# Swapping side chains on a methyltransferase minibinder

The target is a methyltransferase.

Target sequence: MTKNESLAIYHQTQLGRIYHANSLDVMKRRKKESVDLIMTSPPFALTRKKDYGNEQEDAYLEWFRDFAVQFHRILKEDGSLVIDLGGAWKPGIPVRSLYHFKLLIMLCEEYGFHLAQEFYWWNPSKLPTPAEWVNVRRIRVKDGINTVWWLSKSPWPRASNRRVLQPYSESMKTLLTNGYTAKLRPSGHDISEKFAIDNGAAIPPNLIAIPNTESNSSYMRYCKEKGIKAHPARFPSALPEYFIRMVTDPGDVVLDPFGGSCITGEVAERLGRKWVCAELVAAYLEGAKGRFECPSEPPKRKAQKNQDDGYYRVPHPGLLWNGGDERESAPLAEDGGRQRPKHMRDKAKGTQSVTIIRAAE

Starting binder: MTELEIQLAARKQFEQLAYDFYQGYENRDGDSNSNITDEDLEEFRDLEEYVSDENVSPLDALEMLQDFLESR

Backbone model:
Amino acid sequence: MTKNESLAIYHQTQLGRIYHANSLDVMKRRKKESVDLIMTSPPFALTRKKDYGNEQEDAYLEWFRDFAVQFHRILKEDGSLVIDLGGAWKPGIPVRSLYHFKLLIMLCEEYGFHLAQEFYWWNPSKLPTPAEWVNVRRIRVKDGINTVWWLSKSPWPRASNRRVLQPYSESMKTLLTNGYTAKLRPSGHDISEKFAIDNGAAIPPNLIAIPNTESNSSYMRYCKEKGIKAHPARFPSALPEYFIRMVTDPGDVVLDPFGGSCITGEVAERLGRKWVCAELVAAYLEGAKGRFECPSEPPKRKAQKNQDDGYYRVPHPGLLWNGGDERESAPLAEDGGRQRPKHMRDKAKGTQSVTIIRAAE
Amino acid sequence: MTELEIQLAARKQFEQLAYDFYQGYENRDGDSNSNITDEDLEEFRDLEEYVSDENVSPLDALEMLQDFLESR
């Protein structure tokens, strides 16, 4: 009955390929236990607009079940599944959906996955939507976190945090350079000299702080040169790089079933991993081959000064607090208890225009 | 400016435009310059959901919002 039909290949390299195809078809044709890492950000909005409350969540979970089956089948026993999922608001009310937590529970309790570790991607540039709750009514704070779940088929997936060390902070560099002096401690306890042992860099926490800012990548330049509208739904290259480095070795296989413009494939290629990306929507693939044909300069992580060395780095808290959100919240005058007339007067009276300096094409 | 600073500036502009849009909608009966319809509000909410759910950058989101406002 089923013929050996070729899947449509959009692009191919020595290490990997991009399919313009339904990813379930791509995965069903793979042998079981052939993939070391599935790294993906599934679409969030597929079912939300059609639903009131829990019906949308249930439809999303049912839609995901076929993927869960294939993920578990094609992953090696020491393989990993890493899913980037944002939280979502219920339509029209300031209440959070539980859909991504329900998905985690379903994958672990019904499909045999273990939660190896939960991660949190803090995107300092994330938009504080919906503005109605955050900026107008002021009853919620800025949503800046995506949950990233590292799942595995066994409790012992292949991993090493040695491949994802972060550069030391300035205070840690000072400690390692100068040593710690016990006479400065008020508690009377001696901190042993072993605290100052240099491990080459710090073991990172499970908070990944990466702004989503790759506006001058080779993909973006290629799209501009070809007159192609770049696909706006992207995660930054540092996010898949972190997990590809931590849970795979060169030559291992990385798959992204919701590839979009296929940044996961670009990162895997650069790191010497084999890879497969699938994307059903042809418009999302337009320009993606520019990630491979014209790689004059790899994408850089933009949140960290001097951070082109491939290490993940948490931004220093002082930079975030001093250069950011407090000034962005002006000109809010918060006395008197009134919301809208005050903001309107302050805007009209002293509103500063921010000239957006677009990067040179 | 660093790329992060550029993106944060774009975010602030987006926030201001979104604030003004919601204020214009709330004041639509008392402000003759506000022609924001219920349909416009639903389209704006769809835009906000998309940029949040799909992790759209502030620069891209600002462009999308400016296009939306100009098309009204």

Every structure and outcome here is a computed prediction, untested by experiment.

## Contacts along the first two helices

Problem: Classify predicted binding after the binder swaps Tyr22Asp + Ser57Asp as increased, decreased or unchanged.

Solution: Essentially unchanged, so the starting binder remains the working design. In helix 1, Tyr22 lies against target Ala131, Glu132 and Val136, while the smaller aspartate reaches only Val136. Loop position 57 grazes the target either way. New contacts between binder Gln7 and target Ser125 may offset the loss.

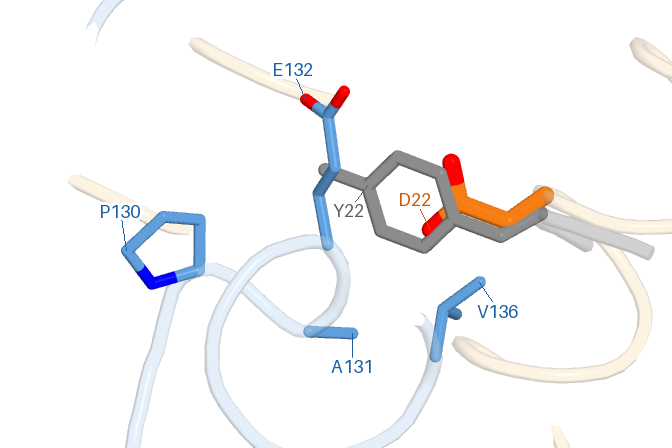
Tyr22Asp near target Ala131, Glu132 and Val136, with the old side chain gray, the new one orange and target residues blue. Dashes in these pictures mark polar contacts in a single prediction; only those that persist from model to model count as bonds in the text.

Problem: Is Ser52Asp + Asp53His predicted to strengthen or weaken the complex?

Solution: Strengthen it, and this variant becomes the working design. In helix 2, position 52 trades a hydrogen bond to target Thr129 for a salt bridge and backbone hydrogen bond to Lys126, despite nearing the negative Asp143. Position 53 gives up its salt bridge to target Arg48, stays against Phe44 and hydrogen-bonds to Tyr99. Either swap could account for the gain.

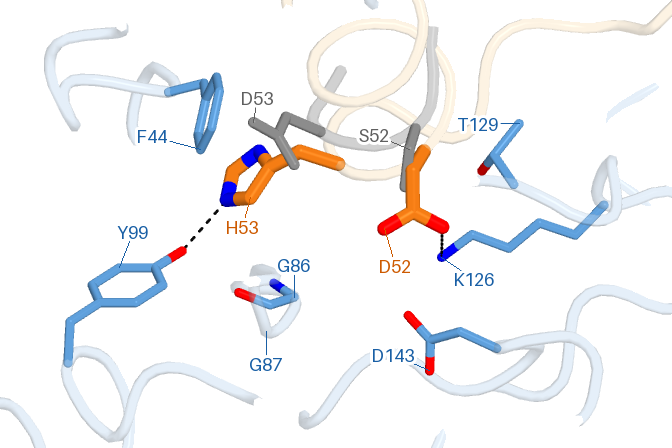
Ser52Asp + Asp53His among target Phe44, Tyr99, Lys126, Thr129 and Asp143.

Problem: Is Glu42Gln + Glu48Arg expected to bind less well than the working design?

Solution: Yes, far less well, and it is dropped. Both sites are in helix 2. Glu42 has no stable contact, but Glu48 rests on target Thr129 and Pro130 and hydrogen-bonds to the Ala131 backbone. Arginine cannot accept such a bond, a plausible cause, though the variant's placement is too uncertain to read new contacts.

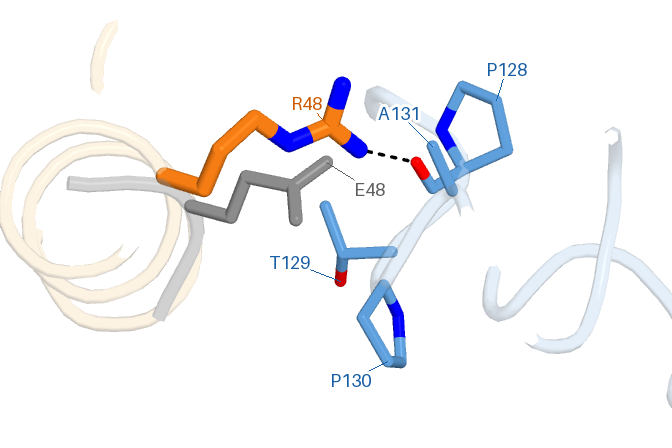
Glu48Arg beside target Thr129, Pro130 and Ala131.

Problem: Could you say whether Leu4Ser + Glu49Trp + Tyr50Ile is likely to hurt the interaction?

Solution: Yes, it is predicted to hurt badly, and is discarded. In helix 2, Trp49 keeps target Phe44 and adds Arg48, but Ile50 loses the tyrosine's contact with Pro232. In helix 1, Ser4 loses the leucine's contact with target Leu319. The lost packing may outweigh anything tryptophan adds.

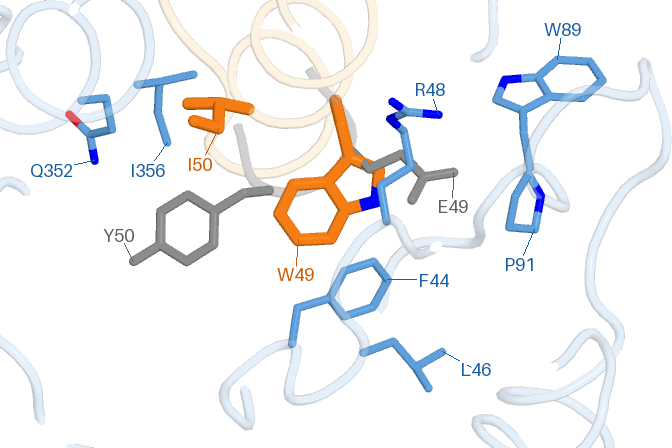
Glu49Trp + Tyr50Ile near target Phe44, Leu46 and Arg48.

Problem: Should I expect Leu8Val + Glu48Leu to boost binding?

Solution: No, expect a decline, so neither swap stays. Shortening Leu8 in helix 1 removes its contact with target Leu319. Leu48 touches target Thr129 and Ala131 but cannot hydrogen-bond to the latter's backbone. Like the arginine variant, this suggests that position 48 needs an acceptor.

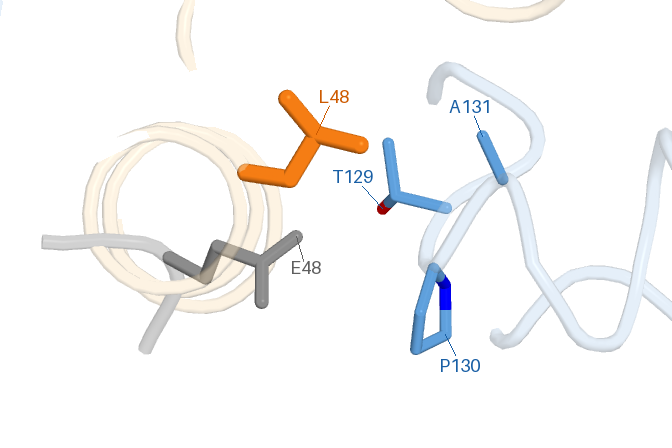
Glu48Leu against target Thr129, Pro130 and Ala131.

Problem: Statement: Arg11Gln + Glu15Met + Glu49Asn would impair recognition of the target. True?

Solution: Not true; predicted recognition improves, and this becomes the working design. In helix 1, Gln11 forfeits arginine's hydrogen bond to the target Pro124 backbone, but removes a positive charge near Lys142 and lies on Leu127 and Pro128. Met15 extends glutamate's contact with target Pro128 to Ala131 and Asn135, while Asn49 stays on Phe44. Neutral side chains may suit this largely nonpolar patch, though no swap is isolated.

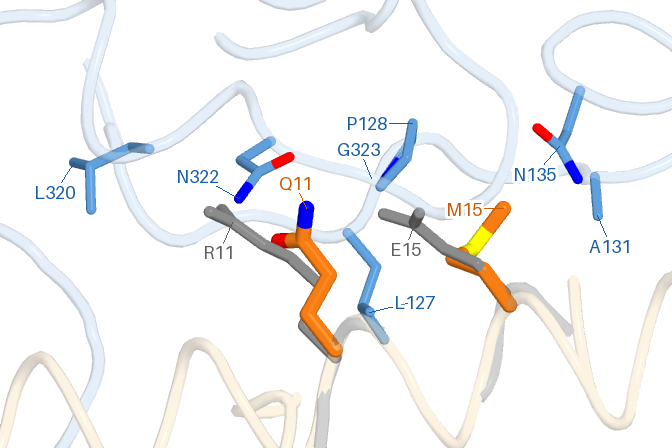
Arg11Gln + Glu15Met along target Leu127, Pro128, Ala131 and Asn135.

## The end of helix 2 and its neighbors

Problem: Classify the predicted effect of Glu54Gln + Asp60Glu on binding as increased, decreased or unchanged.

Solution: Sharply decreased, and the variant is set aside. At the end of helix 2, Gln54 still touches target Ala233 but loses glutamate's hydrogen bond to the Phe44 backbone. In helix 3, the longer Glu60 keeps the salt bridge to target Arg234 but leaves Pro232, as does binder Met64. Either disruption could be responsible.

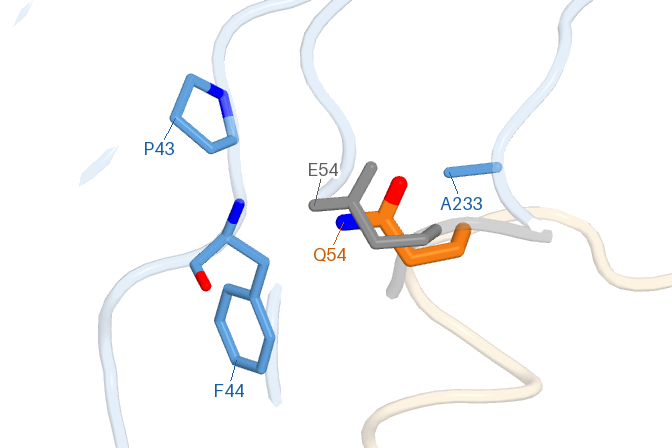
Glu54Gln near target Pro43, Phe44 and Ala233.

Problem: Does Glu54Lys + Ser57Thr strengthen or weaken the modelled complex?

Solution: Neither, so the working design stands. Lys54 replaces the bond to the target Phe44 backbone with hydrogen bonds to Ser41 and the Pro42 backbone, while touching Phe44 and Ala233. Thr57 settles against target Asn212 and Thr213, which serine only brushes. Position 54 may tolerate charge reversal when it finds new partners.

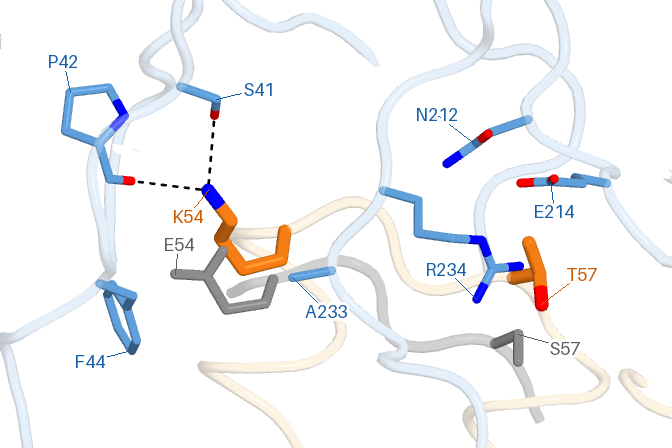
Glu54Lys + Ser57Thr near target Ser41, Pro42, Phe44, Asn212 and Ala233.

Problem: Is Glu3Asp + Glu26Arg + Glu54Lys predicted to bind less well than the working design?

Solution: Yes, less well, and it is not kept. Lys54 again bonds to target Ser41 and Pro42. In helix 1, Asp3 keeps a hydrogen bond to target Ser215, loses Arg301 and gains Asn216, while Arg26 reaches Val136 where glutamate had no partner. These gains do not explain the decline, but the binder shifts, and Gln11 leaves target Pro128.

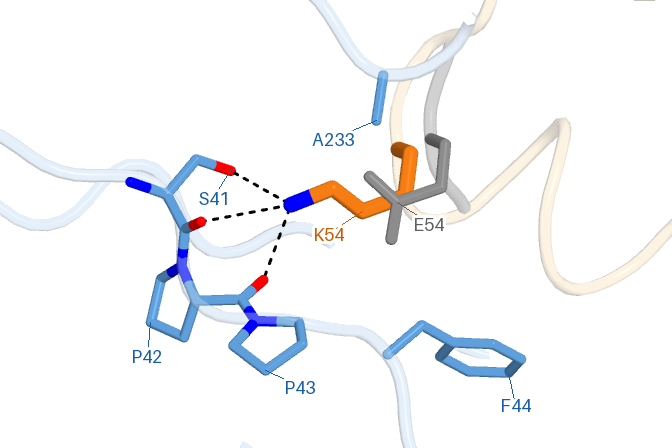
Glu54Lys beside target Ser41, Pro42, Phe44 and Ala233.

## Along helix 1

Problem: Would you tell me whether Gln11Val + Lys12Ser + Tyr19Val is likely to hurt the interaction?

Solution: Yes, the prediction is that it hurts, so it is dropped. Val11 keeps target Leu127 but misses Pro128, perhaps for lack of reach. Position 12 has no lasting contact either way, and Val19 sits on target Val136, which tyrosine only skims. Binder Asp52 also loses hydrogen bonds to target Trp89 and Thr129.

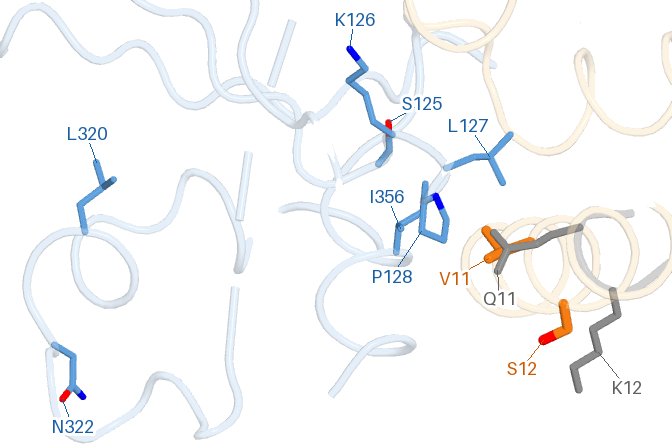
Gln11Val + Lys12Ser near target Lys126, Leu127 and Pro128.

Problem: Should I expect stronger binding from Gly24Ala + Glu26Arg?

Solution: No, a decline is predicted, and both swaps are discarded. Neither original residue holds the target; Ala24 stays clear and Arg26 merely grazes target Val136. The effect may be indirect, since the binder shifts and its Asp52 again loses target Trp89 and Thr129. Both Arg26 variants fare worse, which casts suspicion without proof.

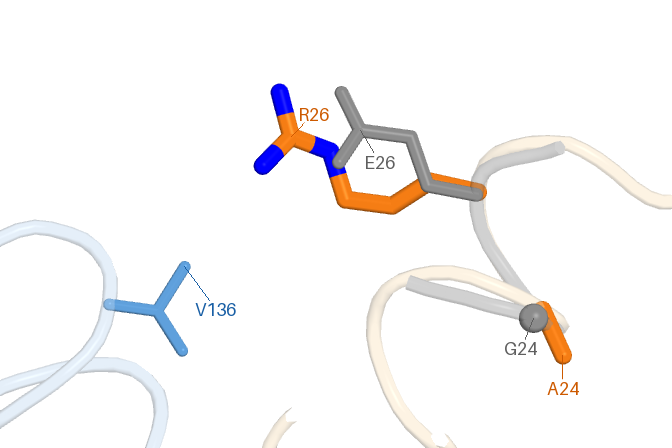
Gly24Ala + Glu26Arg with target Val136.

Problem: Statement: Glu3Asp + Glu54Lys + Ser57Thr would impair recognition. True?

Solution: Not true; predicted recognition stays steady, as does the working design. Lys54 and Thr57 repeat their earlier paired contacts, and Asp3 keeps the bond to target Ser215 while losing Arg301. Since the pair alone is also neutral, shortening Glu3 appears to cost little here.

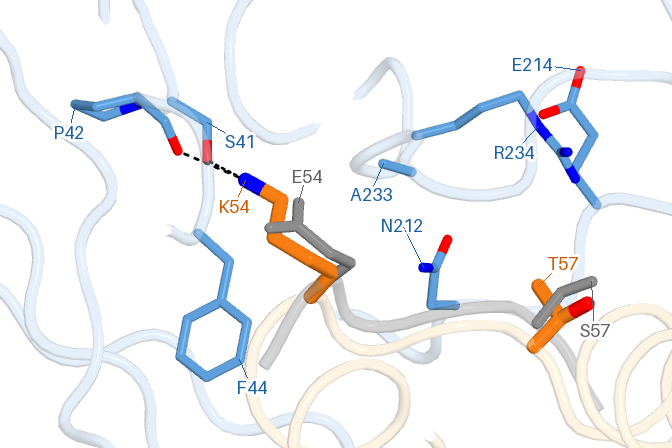
Glu54Lys + Ser57Thr among target Ser41, Pro42, Phe44 and Asn212.

## The loop and the surrounding helices

Problem: Classify predicted binding with His53Phe + Val56Tyr + Glu63Arg as increased, decreased or unchanged.

Solution: Greatly decreased, so none is carried forward. Phe53 meets target Pro43, Phe44 and Gly86, but lacks the ring nitrogens that let histidine hydrogen-bond to Tyr99. In the loop, bulky Tyr56 loses valine's contact with target Pro232. In helix 3, Arg63 loses glutamate's faint contact with target Lys229. All three may contribute.

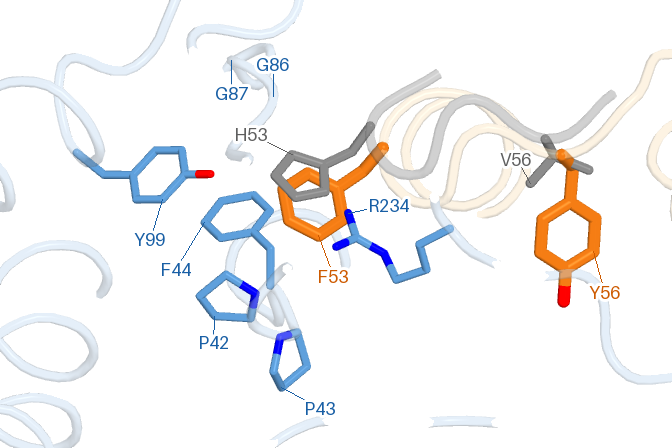
His53Phe + Val56Tyr near target Pro43, Phe44, Gly86 and Tyr99.

Problem: Is Glu3Asp + Asn49Glu + Ser57Pro expected to strengthen or weaken the complex?

Solution: Weaken it, and the variant is set aside. Asp3 still bonds to target Ser215, and Pro57, like serine, hardly meets the target. Glu49 touches target Leu46 in place of Phe44, while binder Glu42 and Asp46 lose target Arg48. Either the restored charge or proline's stiffening of the loop could be unsettling helix 2.

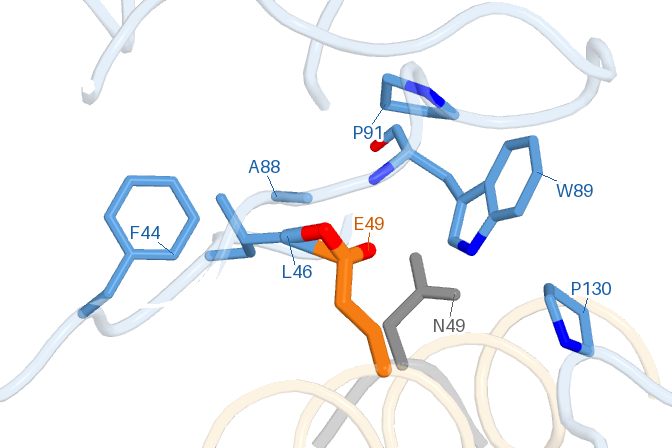
Asn49Glu near target Phe44 and Leu46.

Problem: Is Asp40Ser + Leu47Phe + Asp67Glu predicted to bind less well than the working design?

Solution: No, it is predicted to bind better, and becomes the working design. Positions 40 and 47 in helix 2 make no stable target contact before or after. In helix 3, Glu67 preserves aspartate's salt bridge to target Lys229. Binder Tyr19 settles onto target Val136, but it also does so in poorer variants, leaving the gain unexplained.

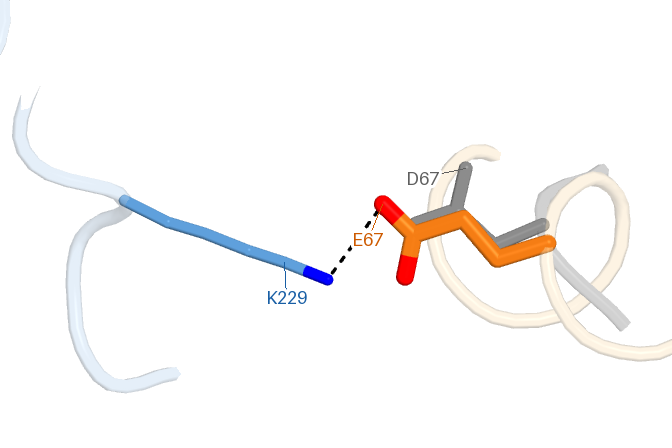
Asp67Glu beside target Lys229.

Problem: Could you let me know whether Phe14Leu + Met15Ile is likely to hurt the interaction?

Solution: Yes, it is predicted to hurt severely, and is not kept. In helix 1, Leu14 retains target Leu127 but loses Thr129, and Ile15 retains Pro128 and Asn135 but loses Ala131. Binder Tyr22 also leaves target Ala131 and Val136. Both replacements are hydrophobic, so reach and shape probably matter.

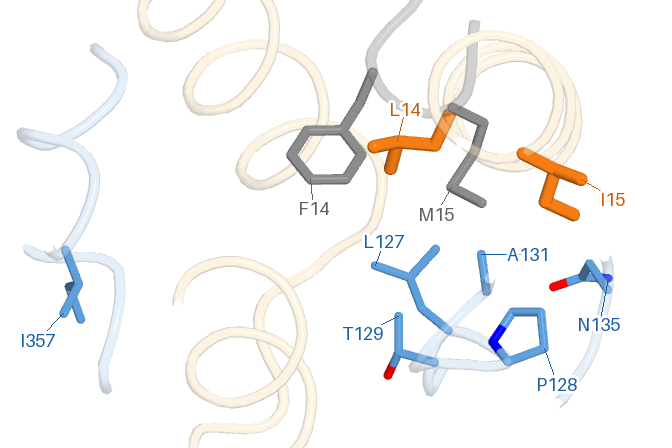
Phe14Leu + Met15Ile along target Leu127, Pro128, Thr129, Ala131 and Asn135.

## The whole interface

The best design carries Arg11Gln + Glu15Met + Asp40Ser + Leu47Phe + Glu49Asn + Ser52Asp + Asp53His + Asp67Glu. It is predicted to bind far better than the start, with a confidently modelled interface.

Final binder: MTELEIQLAAQKQFMQLAYDFYQGYENRDGDSNSNITDESLEEFRDFENYVDHENVSPLDALEMLQEFLESR

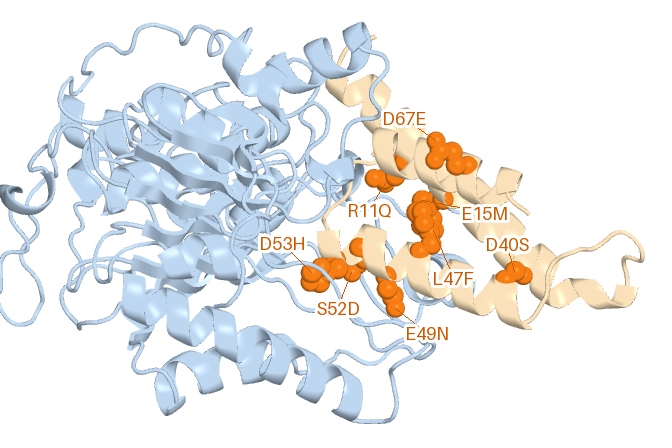
The final complex, with the target pale blue, the binder pale orange and side chains that differ from the start as orange spheres.

The predictions favor long or aromatic neutral side chains along target Leu127 to Val136, supplied by binder Gln11, Phe14 and Met15. In helix 2, they favor an acceptor at 48 for the target Ala131 backbone, asparagine at 49 against Phe44, aspartate at 52 for Lys126 and Arg96, histidine at 53 for Tyr99, and a residue at 54 that hydrogen-bonds near Phe44. Beyond it, the favored design has Asn55 bonded to target Asn123 and Asn146, compact Val56 on Pro232, and acids at 60 and 67 facing Arg234 and Lys229.

The predictions argue against shortening the side chains at 11, 14 and 15, removing hydrogen-bonding groups at 48 and 53, enlarging 56, or placing arginine at 26. These swaps are all made alongside others, so each warning is an inference.